Fitting a nanobody to UPF0102 protein A2672_00030

How does a binder cover greasy side chains while satisfying the polar groups right beside them? This site on UPF0102 protein A2672_00030, from the Patescibacteria group, poses that problem: a helix and nearby strands mix hydrophobic residues with amides and charges. None of these nanobodies has been made or assayed, so all structures and outcomes are predictions.

The target: MRVHNMIGERGEEIARQFLENKGYTIIECNYRTKRAEIDIIAKHKNKLVFVEVRTKHREQYGTPEETIDYKKRMRLKKNAAAYVHRKKYYGPFRIDAVCLVLDENAGLQRINHYENIVEN

The starting nanobody: EVQLVESGGRLVRTGGSLRLSCAASGFTGSILIMGWFRQAPGKEREVVAAIFGSNGKTWHADSVKGRFTISRDNAKNTVYLQMNSLKPEDTAVYYCAAHIVEDGSNTADLYWGQGTQVTVSS

Backbone model:
Amino acid sequence: MRVHNMIGERGEEIARQFLENKGYTIIECNYRTKRAEIDIIAKHKNKLVFVEVRTKHREQYGTPEETIDYKKRMRLKKNAAAYVHRKKYYGPFRIDAVCLVLDENAGLQRINHYENIVEN
Amino acid sequence: EVQLVESGGRLVRTGGSLRLSCAASGFTGSILIMGWFRQAPGKEREVVAAIFGSNGKTWHADSVKGRFTISRDNAKNTVYLQMNSLKPEDTAVYYCAAHIVEDGSNTADLYWGQGTQVTVSS
């Protein structure tokens, strides 16, 4: 089942609106090049923020947080590096995660925002 | 303290119309998603319609599309469910629910109203 079928939206759209409610400015969603795939690119307090969105349909088969392992974090680091290089961006940036648990009958069960999940 | 206060549920004849309302109060942040669920006797609670706080985008379950319309009064933190062409299978307790992001929070918590009974008779 696709995430958006429960309330008509993908988990990424829910994450986008959550970040907007927190005062983030959304620059782009679903950024894809041959070198990078980034779910959400935003700006907050003059800082560029790359956001990985992870979604699970109930936690009995593991949490969305558990899907962000070392290998994933290194991939996120490479994706961010590719973006800032391509855009010739020299300012501060960070990489965040937004983790969602969806319930097929009730919609959004929980959403958590984790700042700065990849160290330089 | 967050409160969701529902109103408008009553007995109505098949083919009739009804408007439900739900007012949210008692928080300092913002509403991420607000909407309506229903639970018919012997069935699981199901989402009926939802509206996003940031852009007002709406969603309706297939079973109610074309008959029910969710809307919001941003100034009052209130959502409405206009229910037209009511059928006996729409009989249920209707619950208002909201995901609210409190100021400074990294989560959106889910809050529920007490429910309002809608009964559709022949």
């Amino acid at each position: 089942m696709r995430v958006h079928n429960m309330i008509g939206e993908r988990g990424e759209e829910i994450a986008r609106q959550f970040l907007e409610n927190k005062g983030y400015t959304i620059i782009e969603c679903n950024y894809r090049t041959k070198r990078a795939e980034i779910d959400i690119i935003a700006k907050h307090k003059n800082k560029l923020v790359f956001v990985e969105v992870r979604t699970k349909h109930r936690e009995q088969y593991g949490t969305p947080e558990e899907t962000i392992d070392y290998k994933k974090r290194m991939r996120l680091k490479k994706n961010a590096a590719a973006y800032v290089h391509r855009k010739k961006y020299y300012g501060p940036f960070r990489i965040d995660a937004v983790c969602l648990v969806l319930d097929e009958n009730a919609g959004l069960q929980r959403i958590n925002h984790y700042e700065n999940i990849v160290e330089n | 303290e967050v409160q969701l206060v529902e109103s408008g549920g009553r007995l109505v004849r098949t083919g009739g119309s009804l408007r439900l309302s739900c007012a949210a109060s008692g928080f300092t942040g913002s509403i991420l998603i607000m909407g309506w669920f229903r639970q018919a006797p012997g069935k699981e609670r199901e989402v009926v319609a939802a509206i996003f706080g940031s852009n007002g985008k709406t969603w309706h379950a297939d079973s109610v599309k074309g008959r029910f319309t969710i809307s919001r009064d941003n100034a009052k933190n209130t959502v409405y469910l206009q229910m037209n062409s009511l059928k006996p299978e729409d009989t249920a307790v209707y619950y208002c629910a909201a995901h609210i992001v409190e100021d400074g929070s990294n989560t959106a918590d889910l809050y529920w109203g007490q429910g309002t009974q809608v009964t559709v008779s022949s």

Numbering runs sequentially along each chain, without an antibody scheme. At the start, the binder's CDR1 and CDR2 loops lie against the target helix carrying I14, Q17, F18 and N21. CDR3 meets the same helix and reaches target strand residues L108 and H113. Each trial alters the running best, initially this design, and is compared with it.

Q: What does L32N do in CDR1?

A: It scores far below the running best. Binder L32 rests against target Q17 and F18, and with asparagine there the nanobody has no reliable predicted placement. Asparagine is close to leucine in size but polar, so the likely cost is lost hydrophobic contact with the phenyl ring.

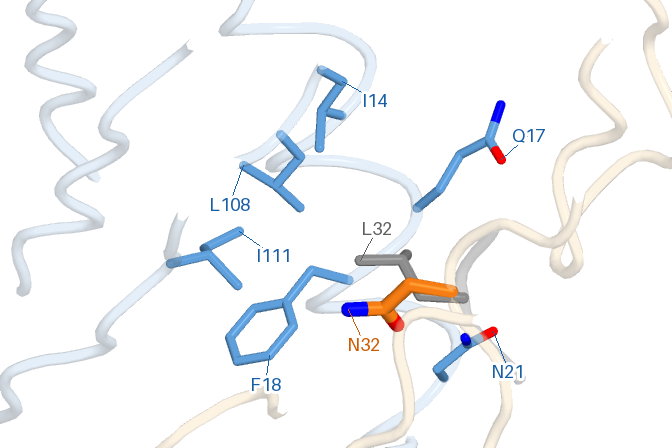
L32N overlaid on the earlier pose, with the old side chain gray, the new one orange and target residues, including Q17 and F18, blue. Each close-up shows one of several predicted models, with close polar atoms joined by dashes; the text follows the consensus of the predictions, so the two can differ.

Q: How do S30H and L32Q in CDR1 fare with H99F and N106S in CDR3?

A: Together they score far below the running best, and the pose becomes uncertain. Binder S30 only grazes target N21, but binder H99 hydrogen-bonds to the backbone of target L108, and binder N106 to target K22 and the backbone of H113. Phenylalanine cannot make histidine's bond, and glutamine makes position 32 polar, though neither can be singled out here.

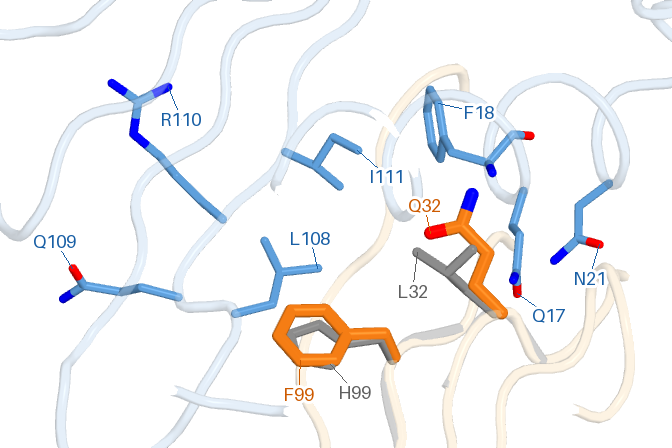
L32Q and H99F overlaid on the earlier pose, near target Q17, F18 and L108.

Q: What about S54R and N55D in CDR2, plus H99I and V101I in CDR3?

A: This set scores far below the running best. Originally, binder S54 and N55 hydrogen-bond to target Q17, binder H99 holds target L108, and binder V101 leans on target F18. The variant cannot be placed with confidence, leaving each substitution's share unclear.

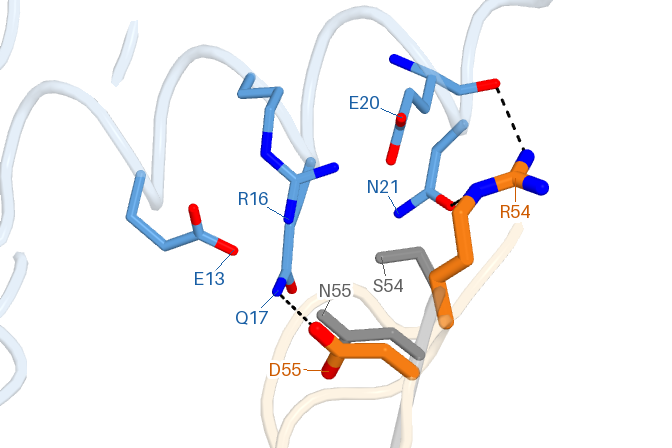
S54R and N55D with target Q17, E20 and their neighbours.

Q: What happens with S30E alone in CDR1?

A: The variant scores far below the running best. Serine makes only glancing contact with target N21, and the glutamate version has no dependable pose. A longer, negatively charged side chain may be hard to accommodate, but so faint a contact does not explain so large a drop.

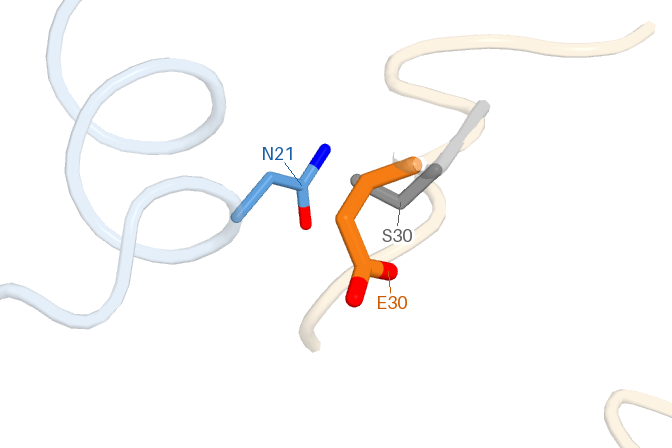
S30E beside target N21.

Q: How does A108I in CDR3 compare?

A: It scores far below the running best. Binder A108 lightly brushes target F18 and I111, and isoleucine leaves the binding mode unresolved. Hydrophobic neighbours would ordinarily suit isoleucine, so the trouble may be a lack of room.

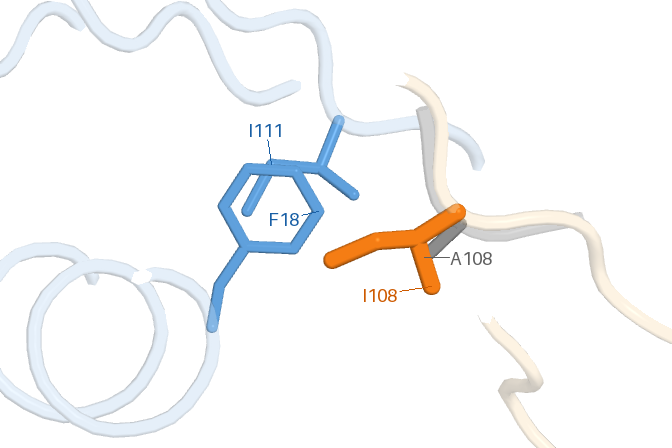
A108I overlaid on the earlier pose, beside target F18 and I111.

Q: What comes of combining L32K, F52Y, N55G and T107E across the three loops?

A: The combination scores far below the running best, with no trustworthy pose. Lysine puts a charge where binder L32 meets target F18, and tyrosine adds a hydroxyl where binder F52 covers target I14 and Q17. Glycine removes a side chain bonded to target Q17, while glutamate replaces a threonine that skims target F18, I111 and N112. Any of these could contribute.

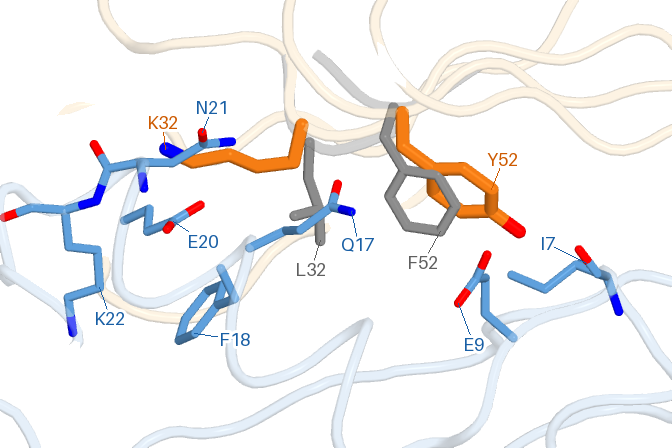
L32K and F52Y overlaid on the earlier pose, with target residues including Q17 and F18.

Q: Where does A108L in CDR3 land?

A: Leucine scores below the running best. In place of alanine's light touch on target F18 and I111, there is no clear pose. The penalty is milder than isoleucine's, perhaps because leucine branches farther from the backbone, but both results suggest a tight space.

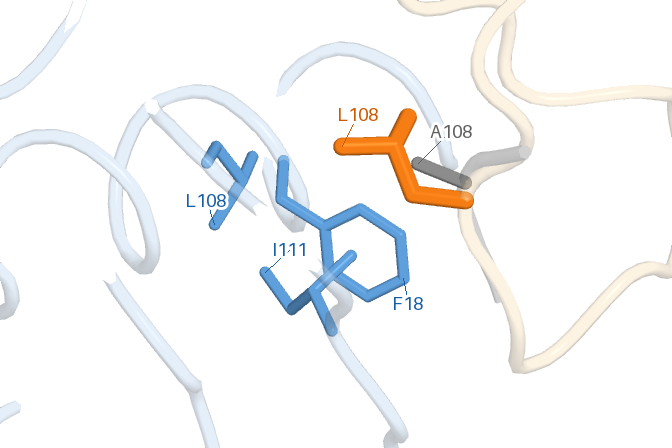
A108L with target F18, L108 and I111.

Q: What does V101I in CDR3 do by itself?

A: It scores far above the running best and is carried forward. Valine contacts target F18, while isoleucine, one carbon larger, keeps that contact and also reaches target N21, probably filling spare space along the helix. Nearby, target N21 trades its hydrogen bond to the backbone of binder I31 for one to binder S30. The earlier set containing V101I therefore seems to suffer from the accompanying substitutions.

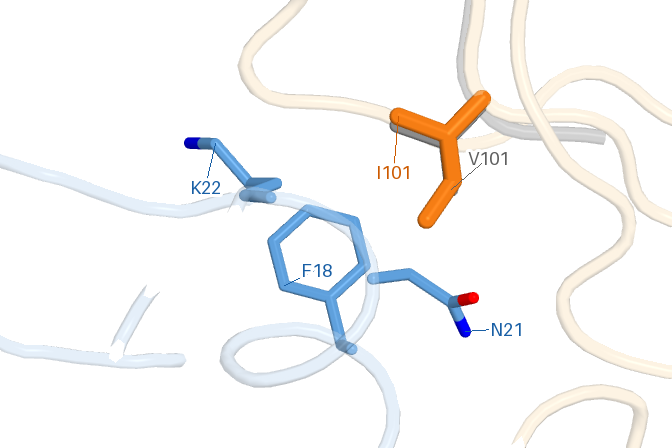
V101I with target F18, N21 and K22.

Q: And I101F at the same position?

A: Phenylalanine scores far below the new running best. Isoleucine's fit against target F18 and N21 gives way to an uncertain placement. Both side chains are hydrophobic, which suggests that the rigid ring is too large or awkwardly shaped.

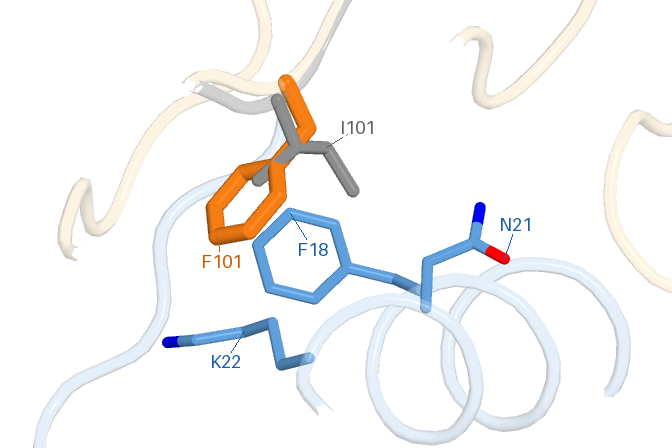
I101F with target F18, N21 and K22.

Q: How do G53L, S54R and N55H in CDR2 fare alongside S105Q in CDR3?

A: They score above the running best, and all are carried forward. Binder positions 54 and 55 give up their hydrogen bonds to target Q17. Now R54 lies against target E20, while H55 rests on target Q17 and hydrogen-bonds to E20, an acid that plausibly suits both newcomers.

Binder position 53 has no steady target contact before or after, and Q105 loses the backbone hydrogen bond that S105 makes to target K22. Elsewhere, binder I101 gains contact with that lysine, and target N21 switches back from binder S30 to I31. The gain belongs to the set as a whole.

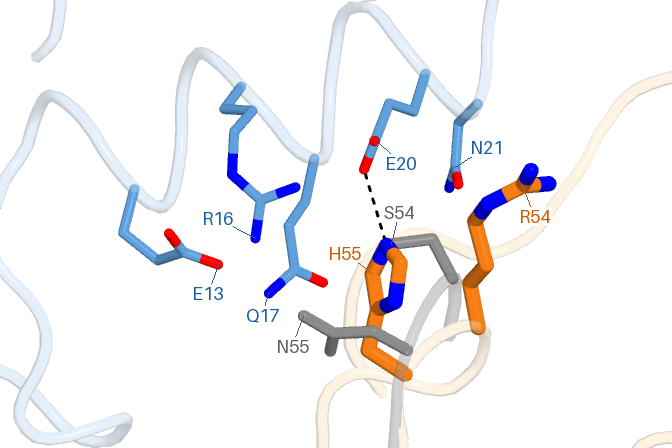
N55H and S54R with target Q17, E20 and their neighbours.

Q: What follows from the reversal Q105S in CDR3?

A: It scores about level with the running best, which keeps Q105. Either residue only grazes target K22 here, so the preceding gain probably comes from the CDR2 substitutions.

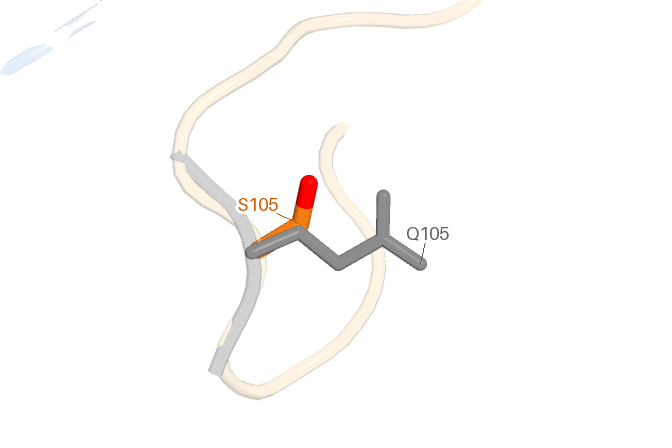
Q105S, with no target residue close enough to be drawn.

Q: What is the effect of I101Q in CDR3?

A: This substitution scores far below the running best. Isoleucine nestles among target F18, N21 and K22, whereas glutamine yields no convincing pose. Despite the polar neighbours, this spot appears to favor a compact hydrocarbon, which can lie against both a ring and a lysine's carbon chain.

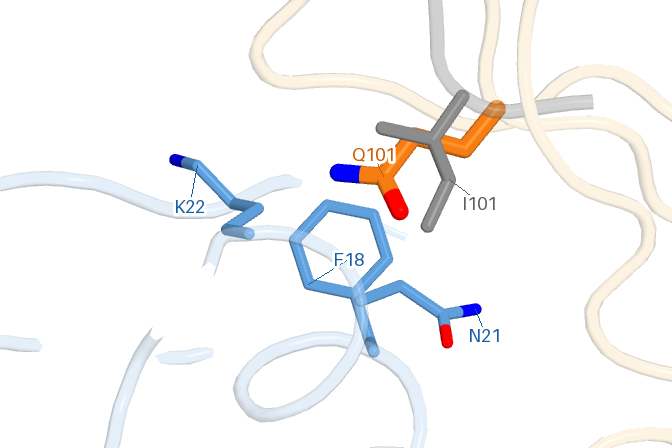
I101Q with target F18, N21 and K22.

Q: What about F52L and H55D in CDR2, with H99I and Q105S in CDR3?

A: The result scores far below the running best. Binder L52 keeps target Q17 but exchanges hydrophobic I14 for E13. Binder D55 hydrogen-bonds to target Q17 instead of E20 and sits near target E13, where like charges probably repel. Binder I99 still touches target L108 but loses the backbone bond, and binder I101 loses target K22.

There are gains too: binder R54 forms a salt bridge with target E20, binder R54 and S30 hydrogen-bond to target N21, and the backbone of binder S105 bonds to target K22. These apparently cannot offset the losses.

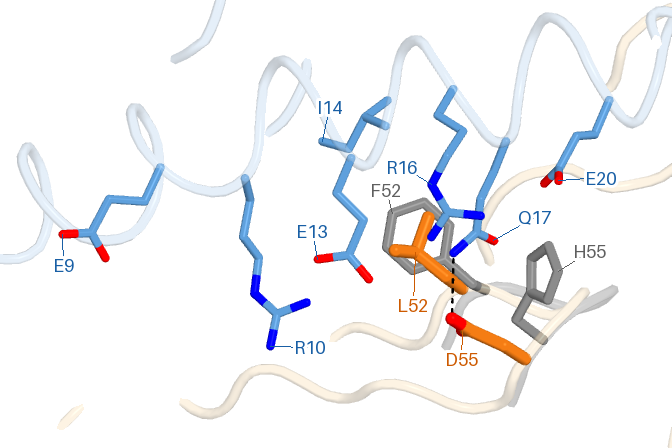
F52L and H55D with target E13, I14, Q17 and E20.

Q: How does the set S30T, F52D, W59L and T107S, spanning all three loops, perform?

A: It scores far below the running best and lacks a reliable pose. Beforehand, binder F52 covers target I14 and Q17, and binder W59 lies against target M6. Binder T107 meets target N112, while binder S30 skims target N21. Losing both aromatic rings, one to an acid, is a plausible cause, though the gentler swaps may also matter.

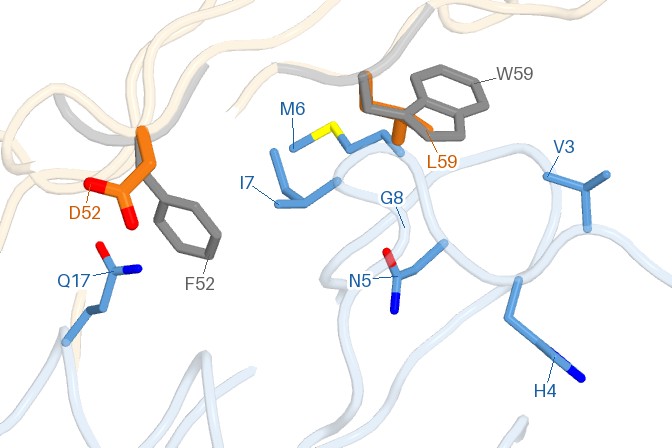
W59L and F52D overlaid on the earlier pose, with target residues including M6 and Q17.

Q: What do L32W in CDR1, A50I and F52T in CDR2, and Q105E in CDR3 do together?

A: They score far below the running best, and the placement is uncertain. Tryptophan may crowd target Q17 and F18, while threonine offers target I14 less surface than phenylalanine does. Binder A50 has no steady target contact and Q105 only brushes target K22, but neither substitution can be cleared.

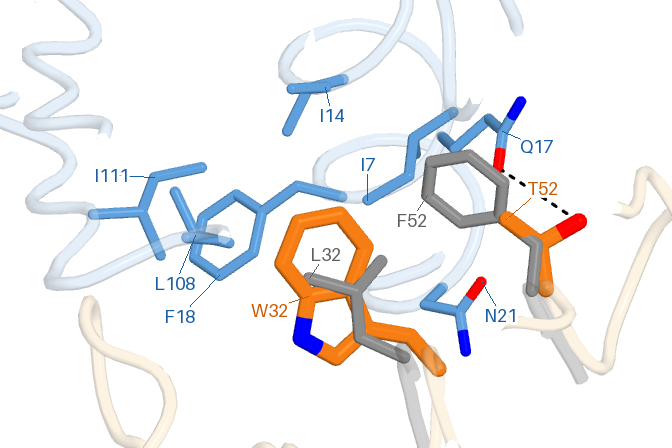
L32W and F52T with target I14, Q17 and F18.

Q: What does H99I in CDR3 do alone?

A: It scores far below the running best. Isoleucine still contacts target L108, but its side chain cannot make histidine's hydrogen bond to that residue's backbone. Binder framework residue V47 also loses contact with target N105, as does binder I101 with target K22. The histidine's bond may help seat the whole nanobody, which fits the poor showing of every set that replaces it.

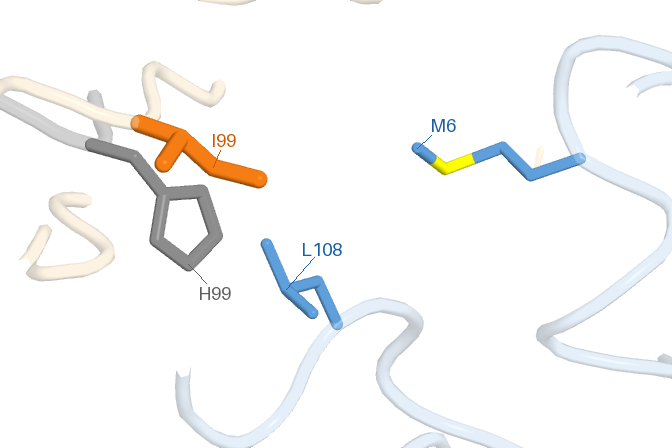
H99I with target M6 and L108.

The best design overall carries G53L, S54R, N55H, V101I and S105Q. It scores far above the start, and its interface is predicted with confidence.

Its sequence: EVQLVESGGRLVRTGGSLRLSCAASGFTGSILIMGWFRQAPGKEREVVAAIFLRHGKTWHADSVKGRFTISRDNAKNTVYLQMNSLKPEDTAVYYCAAHIIEDGQNTADLYWGQGTQVTVSS

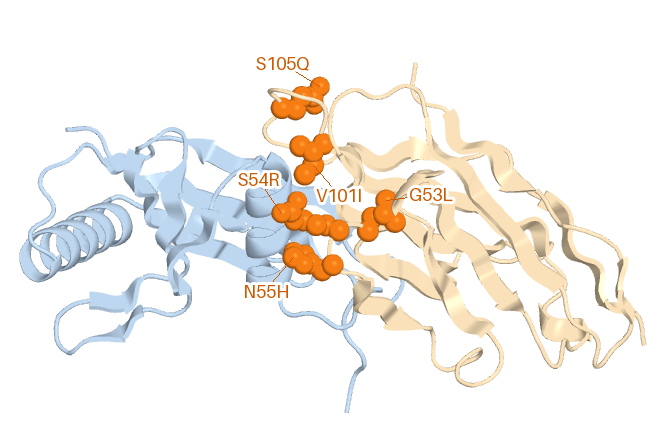
The final complex, with the target pale blue, the binder pale orange and side chains that differ from the start as orange spheres.

The predictions favor a binder that covers target F18 with well-sized hydrophobic side chains: leucine at binder position 32, isoleucine at 101 and a small alanine at 108. They also favor histidine at 99, hydrogen-bonded to the backbone of target L108. Support comes only from grouped substitutions for aromatic binder F52 and W59 over target I14 and M6, for binder R54 and H55 beside target E20, and for binder N106 against target K22 and H113.

On the binder, the predictions argue against polar side chains at 32 or 101, a phenyl ring at 101, extra bulk at 108, glutamate at 30 and a purely hydrophobic residue at 99. More tentatively, they disfavor acidic CDR2 residues near target E13 and E20.